A tyrosine on one loop of the target, a DUF952 domain-containing protein, stood out at this site, with all three CDRs of the starting nanobody gathered around it. Nearby lay a hydrophobic patch and a helix bearing a histidine and a glutamate. All structures and outcomes here were computed, with binding predicted from a model's rating of the interface and never measured.

The target sequence: MIFHITRMEEWEKATQEGMYTSQHLEKEGFIHCADPHQIIKVANSLFQNQTGLAILAIDPTQVSAEIKYEDLYNVGEDFPHIYGPLNIEAVICVSTFGPENDGTFRLPTRMKELLRD

The starting nanobody: EVQLVESGGGLVQPGGSLRLSCAASGRTLWISYMGWFRQAPGQEREFVALIFLPGGSTDYSDSAKGRFTISRDNAKNTVYLQMNSLKPEDTGVYFCAAQLAGHDYWNYWGQGTQVTVSS

Structure prediction before any mutation:
Amino acid sequence: MIFHITRMEEWEKATQEGMYTSQHLEKEGFIHCADPHQIIKVANSLFQNQTGLAILAIDPTQVSAEIKYEDLYNVGEDFPHIYGPLNIEAVICVSTFGPENDGTFRLPTRMKELLRD
Amino acid sequence: EVQLVESGGGLVQPGGSLRLSCAASGRTLWISYMGWFRQAPGQEREFVALIFLPGGSTDYSDSAKGRFTISRDNAKNTVYLQMNSLKPEDTGVYFCAAQLAGHDYWNYWGQGTQVTVSS
């Protein structure tokens, strides 16, 4: 299971259109994702204090586009990148994703439960 | 926080060249794009060039294409704008900007450096 952080409005648009795409896909050629052990660190590094976000839990075996693990920013670990549009059926859970009172993020309880399975 | 500091602006004759630099400091690890914008007096700020730091791909405005080249150092903390064949229309304040990974807007801006192409 891999995760993607996006704006809630972008996810809502994707459900209406039947496919999730983003400006990053068009400009960079891929959608940014993270493994379970990476996602909260990413959220706190890049999105601290930001509201209006959604987190997508994605089954990588259901993703139709190619997934590559790459360390594009030289952070010392590889991250999953989806090189194409994200088919909606690969998204197995969606939650609002807002910061805690201190501005940091925690993984939603629903998604913690999915990782135990 | 990211701090961006431009340098290299100045006065130059038409047909001349300048090289602008933008040094990024602070929490620079997650910068995905750096770019250049310019603003002439009484005009809106306009896009000039950008570079996608991980992949190195570039994009240019129509007015910059063929005359300006954006590049970066190996450490990805400094970007350059080589401006050749300068015209009076290129006069303005040139701003460096940076966009973080996963964002769709320019998160940080420099103070700007003046470029003046005389006569």

Residues are numbered sequentially along each chain, without an antibody numbering scheme. Swaps were always in the binder, and each design was built on and compared with the running best.

The first design put isoleucine in place of Asp104, a CDR3 residue that only grazed the target's Gln23 and His24. Predicted affinity fell sharply. The model could no longer place the binder reliably, which such light contacts did not explain; perhaps the aspartate helped shape its own loop.

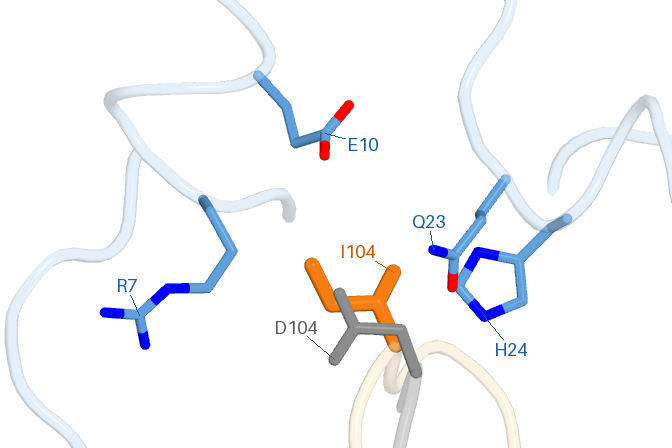
Isoleucine in place of Asp104 near the target's Gln23 and His24, with the old side chain in gray, the new one in orange and target residues in blue. Here and below, any dashes link polar atoms that lie close in one sampled model; the text follows the consensus of the predictions, so the two can differ.

Next came methionine in place of Tyr33 in CDR1, where the tyrosine lay against the target's Glu28 and hydrogen-bonded to it. This design was expected to be a weaker binder. It had no dependable pose, plausibly because methionine offers no hydroxyl for the carboxylate.

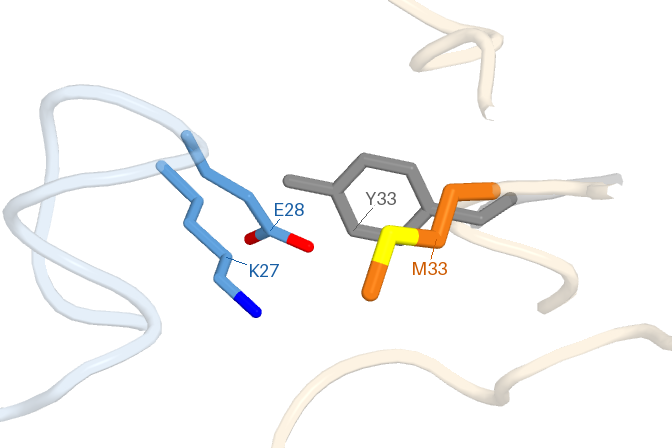
Methionine in place of Tyr33, with the target's Lys27 and Glu28.

One design combined leucine in place of Ile31, arginine in place of Phe52 and proline in place of Gly102. Ile31 brushed the target's Tyr73, Phe52 in CDR2 rested on its Glu28 and Phe30, and the Gly102 backbone hydrogen-bonded to its His24. The result was far inferior by the score, with no settled pose. Arginine may have spoiled the aromatic packing, or proline, which is rigid and lacks a backbone NH, may have disturbed CDR3. The swaps could not be judged separately.

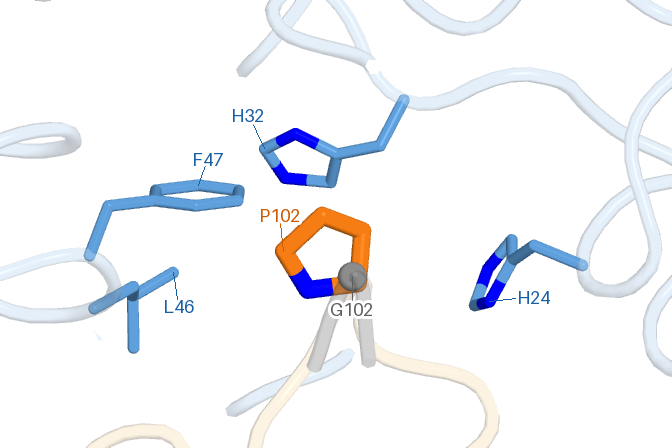
Proline in place of Gly102, with the target's His24, His32, Leu46 and Phe47.

Leucine in place of Ile31, at the fringe of the target's Tyr73, was then tried alone. Predicted affinity rose steeply, and this became the running best. The leucine made just as little contact, while the binder's Ser32 eased away from Tyr73 and its His103 stopped packing on the target's Leu46 and Phe47. The contacts did not account for the gain, but it suggested that the other swaps had caused the previous design's trouble.

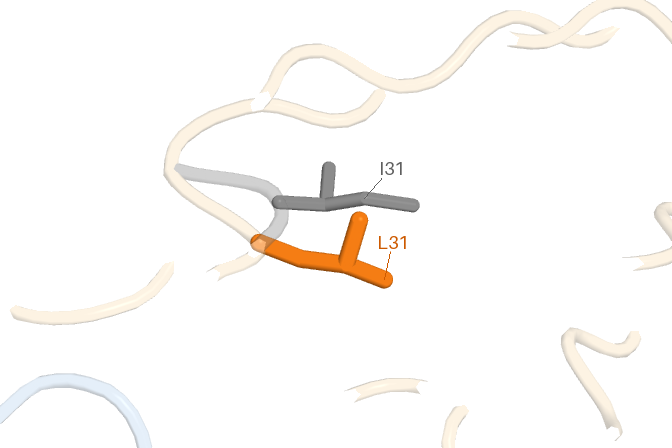
Leucine in place of Ile31, with no target residue close enough to be drawn.

Serine in place of Leu29 changed a CDR1 residue that skimmed the target's Tyr73, Asn74 and Val75. The design was inferior by the score. Serine packed on Val75, but the binder's Trp30 lost the target's His32, and Gly102 lost its hydrogen bond to His24. The cost may have come from a shift in how the binder sat.

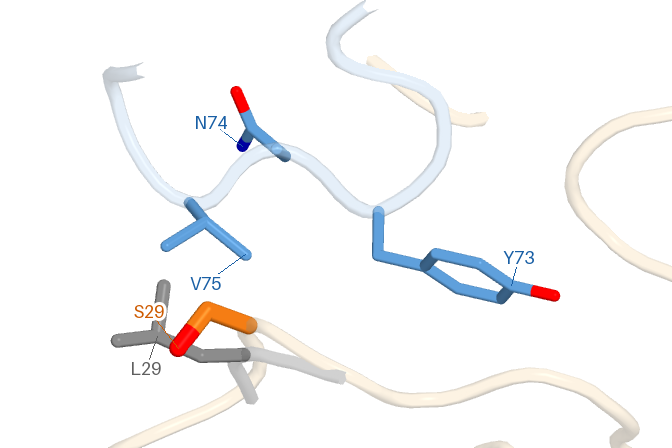
Serine in place of Leu29, with the target's Tyr73, Asn74 and Val75.

In CDR3, aspartate went in place of Leu100, which lay against the target's Leu46. This was expected to be a much weaker binder. Aspartate still touched Leu46, and the binder's His103 gained packing on Leu46 and Phe47 and a hydrogen bond to Gln50, although Trp30 lost the target's His32. Pressing a carboxylate against a hydrophobic side chain probably cost more than the added contacts returned.

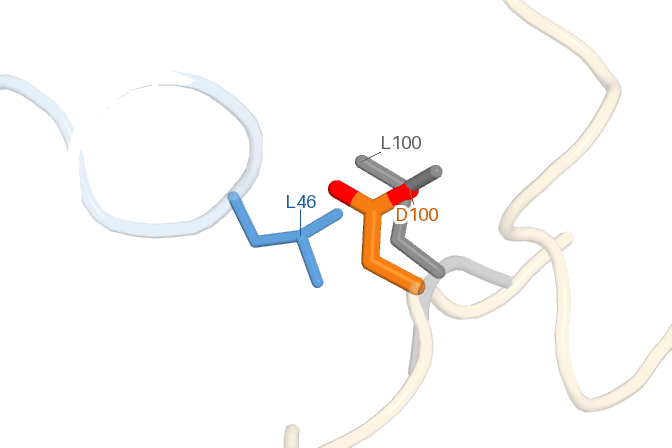
Aspartate in place of Leu100, with the target's Leu46.

Threonine in place of Trp30 altered the CDR1 residue that reached the target's His32, Val42, Leu46, Tyr73, Val75 and Phe79 and shared a backbone-to-backbone hydrogen bond with Tyr73. Predicted affinity dropped a long way, and no reliable pose emerged. A small side chain presumably could not fill the largely hydrophobic pocket that the indole had occupied.

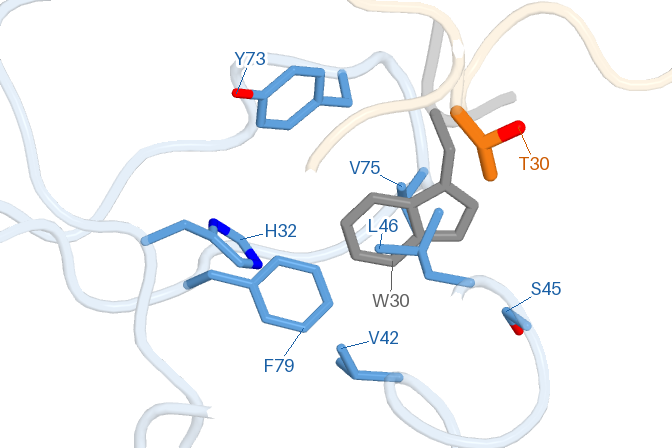
Threonine in place of Trp30, overlaid on the earlier pose, with the target's His32, Val42, Leu46, Tyr73, Val75 and Phe79.

The following design had alanine in place of Ser32, glutamate in place of Tyr33 and serine in place of Ala101. Ser32 lightly touched the target's Tyr73, Ala101 packed on that ring, and Tyr33 was the partner of the target's Glu28. By the score it was greatly inferior, and its placement was uncertain. Repulsion between the new glutamate and Glu28 was a reasonable suspect, though no swap was isolated.

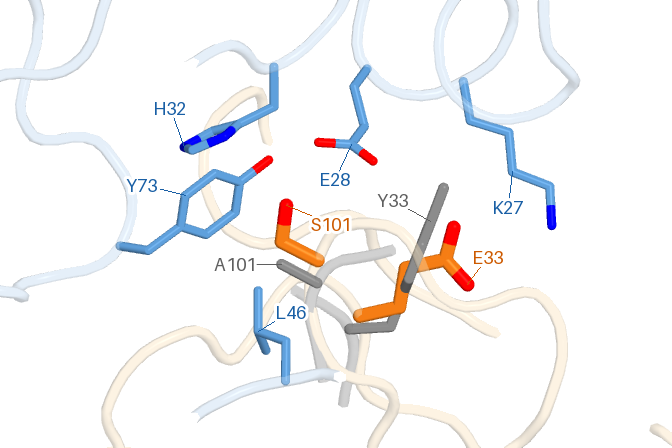
Serine in place of Ala101 and glutamate in place of Tyr33, with the target's Lys27, Glu28, His32, Leu46 and Tyr73.

Glutamate in place of Pro54 changed a CDR2 residue seated on the target's Leu72 and Tyr73. A large fall in predicted affinity followed, and the model found no convincing pose. A flexible, charged side chain probably suited that nonpolar surface poorly, and the loop may also have missed proline's stiffness.

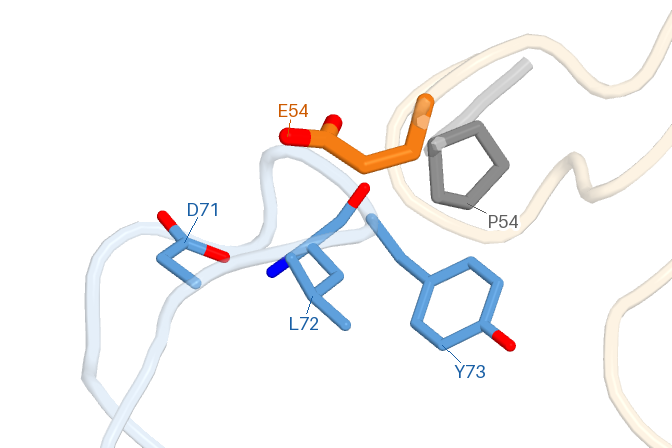
Glutamate in place of Pro54, overlaid on the earlier pose, with the target's Asp71, Leu72 and Tyr73.

Another combination put isoleucine back in place of Leu31, alanine in place of Ser32 and aspartate in place of Asn107. The first two old residues only brushed the target's Tyr73, and Asn107 in CDR3 had no lasting contact. This design was expected to be a stronger binder and became the running best. Ala32 now packed on Tyr73, while Ile31 stayed marginal and Asp107 stayed clear of the target. A methyl group against the ring might have helped, but the gain belonged to the swaps as a set. The earlier leucine was evidently dispensable in this company.

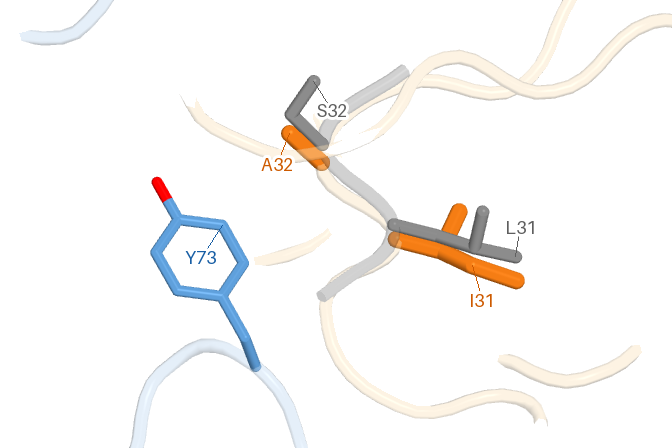
Alanine in place of Ser32 and isoleucine in place of Leu31, with the target's Tyr73.

Serine in place of Leu29 was repeated on this background, where the leucine still skimmed the target's Tyr73, Asn74 and Val75. Predicted affinity was essentially unchanged, and the running best stood. Serine again packed on Val75, this time with no losses elsewhere, so the effect of this edge position seemed to depend on the rest of the binder.

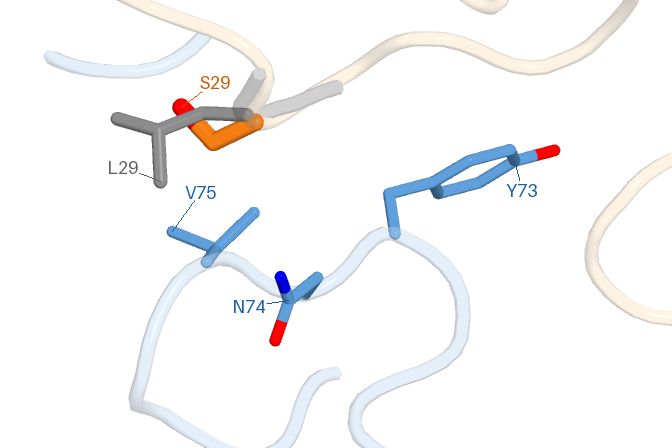
Serine in place of Leu29 on the newer background, with the target's Tyr73, Asn74 and Val75.

Serine in place of Ala32 then reversed just the swap that packed on the target's Tyr73. The design came out inferior by the score. Serine also packed on the ring, so the difference probably lay in the chemistry: a hydroxyl gives up favorable contact with water when covered, whereas a methyl does not. This comparison supported alanine in its own right.

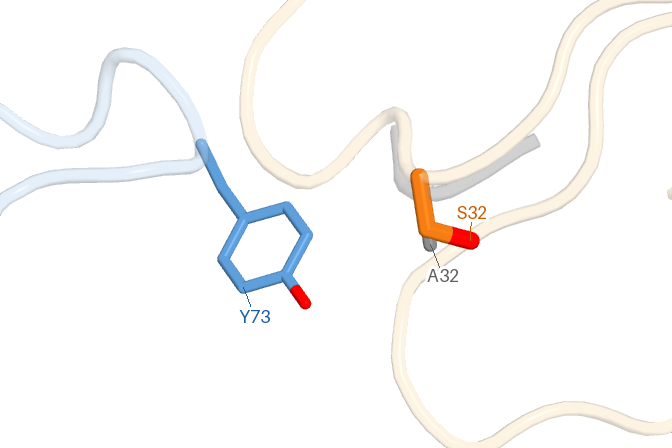
Serine in place of Ala32, with the target's Tyr73.

Glutamate in place of Gly102 added a side chain where CDR3 had only a backbone hydrogen bond to the target's His24. Predicted affinity rose, making this the running best. The hydrogen bond survived, the glutamate packed on the target's Phe47, and the binder's Trp30 picked up the target's Ser45. The extra packing apparently outweighed having a like charge close to the target's Glu28.

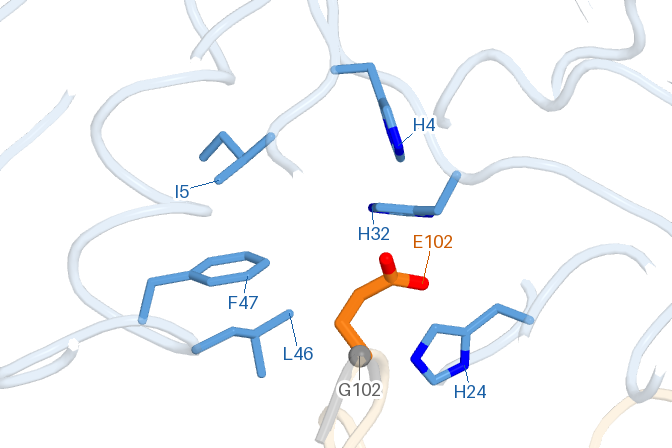
Glutamate in place of Gly102, with the target's His4, His24, His32, Leu46 and Phe47.

Next door, threonine went in place of His103, which hydrogen-bonded to the backbone of the target's Leu46. This design was expected to bind far more weakly. Threonine merely grazed the target's His24, Leu46 and Gln50, and the binder's Glu102 lost its bond to His24 while gaining packing on His32 and Leu46. The shorter side chain probably could not reach the backbone, letting the loop slip.

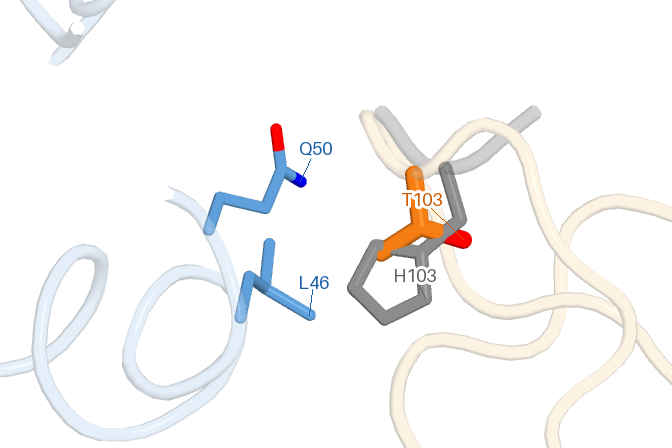
Threonine in place of His103, with the target's Leu46 and Gln50.

A further design carried tyrosine in place of Ile31, histidine in place of Tyr33 and isoleucine in place of Pro54. Ile31 brushed the target's Tyr73, Tyr33 bonded to its Glu28, and Pro54 sat on its Leu72 and Tyr73. Predicted affinity fell heavily, leaving no trustworthy pose. Histidine may have been too short for Glu28, or the bulkier residues may have crowded Tyr73; the blame could not be divided.

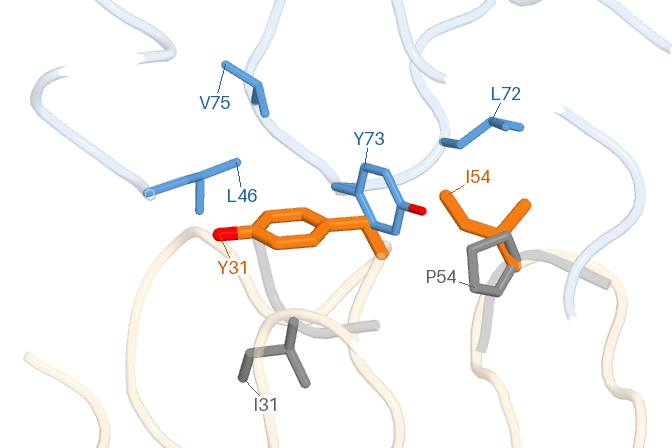
Isoleucine in place of Pro54 and tyrosine in place of Ile31, overlaid on the earlier pose, with the target's Leu46, Leu72, Tyr73 and Val75.

Valine in place of Trp30 put a small nonpolar residue where the tryptophan touched the target's His32, Val42, Ser45, Leu46, Tyr73, Val75 and Phe79 and bonded to the Tyr73 backbone. It proved far inferior by the score, and the binder could not be placed with confidence. Together with the threonine result, this suggested that the pocket needed size and shape as well as hydrophobicity.

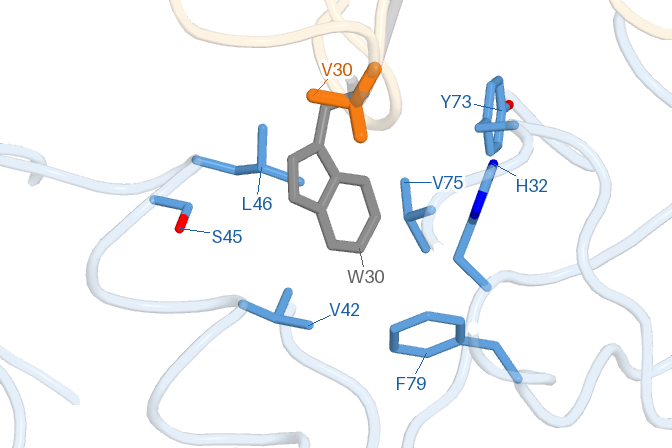
Valine in place of Trp30, with the target's His32, Val42, Ser45, Leu46, Tyr73, Val75 and Phe79.

The overall best design carried alanine in place of Ser32, glutamate in place of Gly102 and aspartate in place of Asn107, with position 31 back at isoleucine. It had a confidently modelled interface and was expected to be a much stronger binder than the start.

Its sequence: EVQLVESGGGLVQPGGSLRLSCAASGRTLWIAYMGWFRQAPGQEREFVALIFLPGGSTDYSDSAKGRFTISRDNAKNTVYLQMNSLKPEDTGVYFCAAQLAEHDYWDYWGQGTQVTVSS

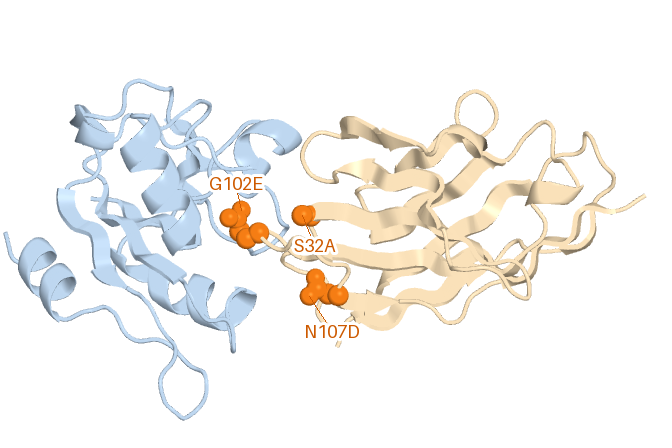
The whole final complex, with the target in pale blue, the binder in pale orange and side chains that differ from the start as orange spheres.

For this target, the predictions favored a large aromatic residue, the binder's Trp30, in the pocket lined by the target's His32, Val42, Leu46, Tyr73, Val75 and Phe79. Around the target's Tyr73 they favored compact nonpolar residues: the binder's Ala32, Pro54 and Ala101, the last never tested alone. The target's Glu28 was best served by the hydrogen bond from the binder's Tyr33, with Phe52, also never tested alone, packed alongside. In CDR3 they favored hydrophobic Leu100 on the target's Leu46, His103 reaching that residue's backbone, and Glu102 covering Phe47 while keeping its backbone bond to His24.

The binder's positions 29 and 31 depended on context, and Asp107 had no demonstrated role of its own. The predictions argued against shrinking Trp30, removing the hydrogen-bonding side chains of Tyr33 or His103, putting an acid at position 54 or 100, and making Asp104 hydrophobic, however little of the target it touched.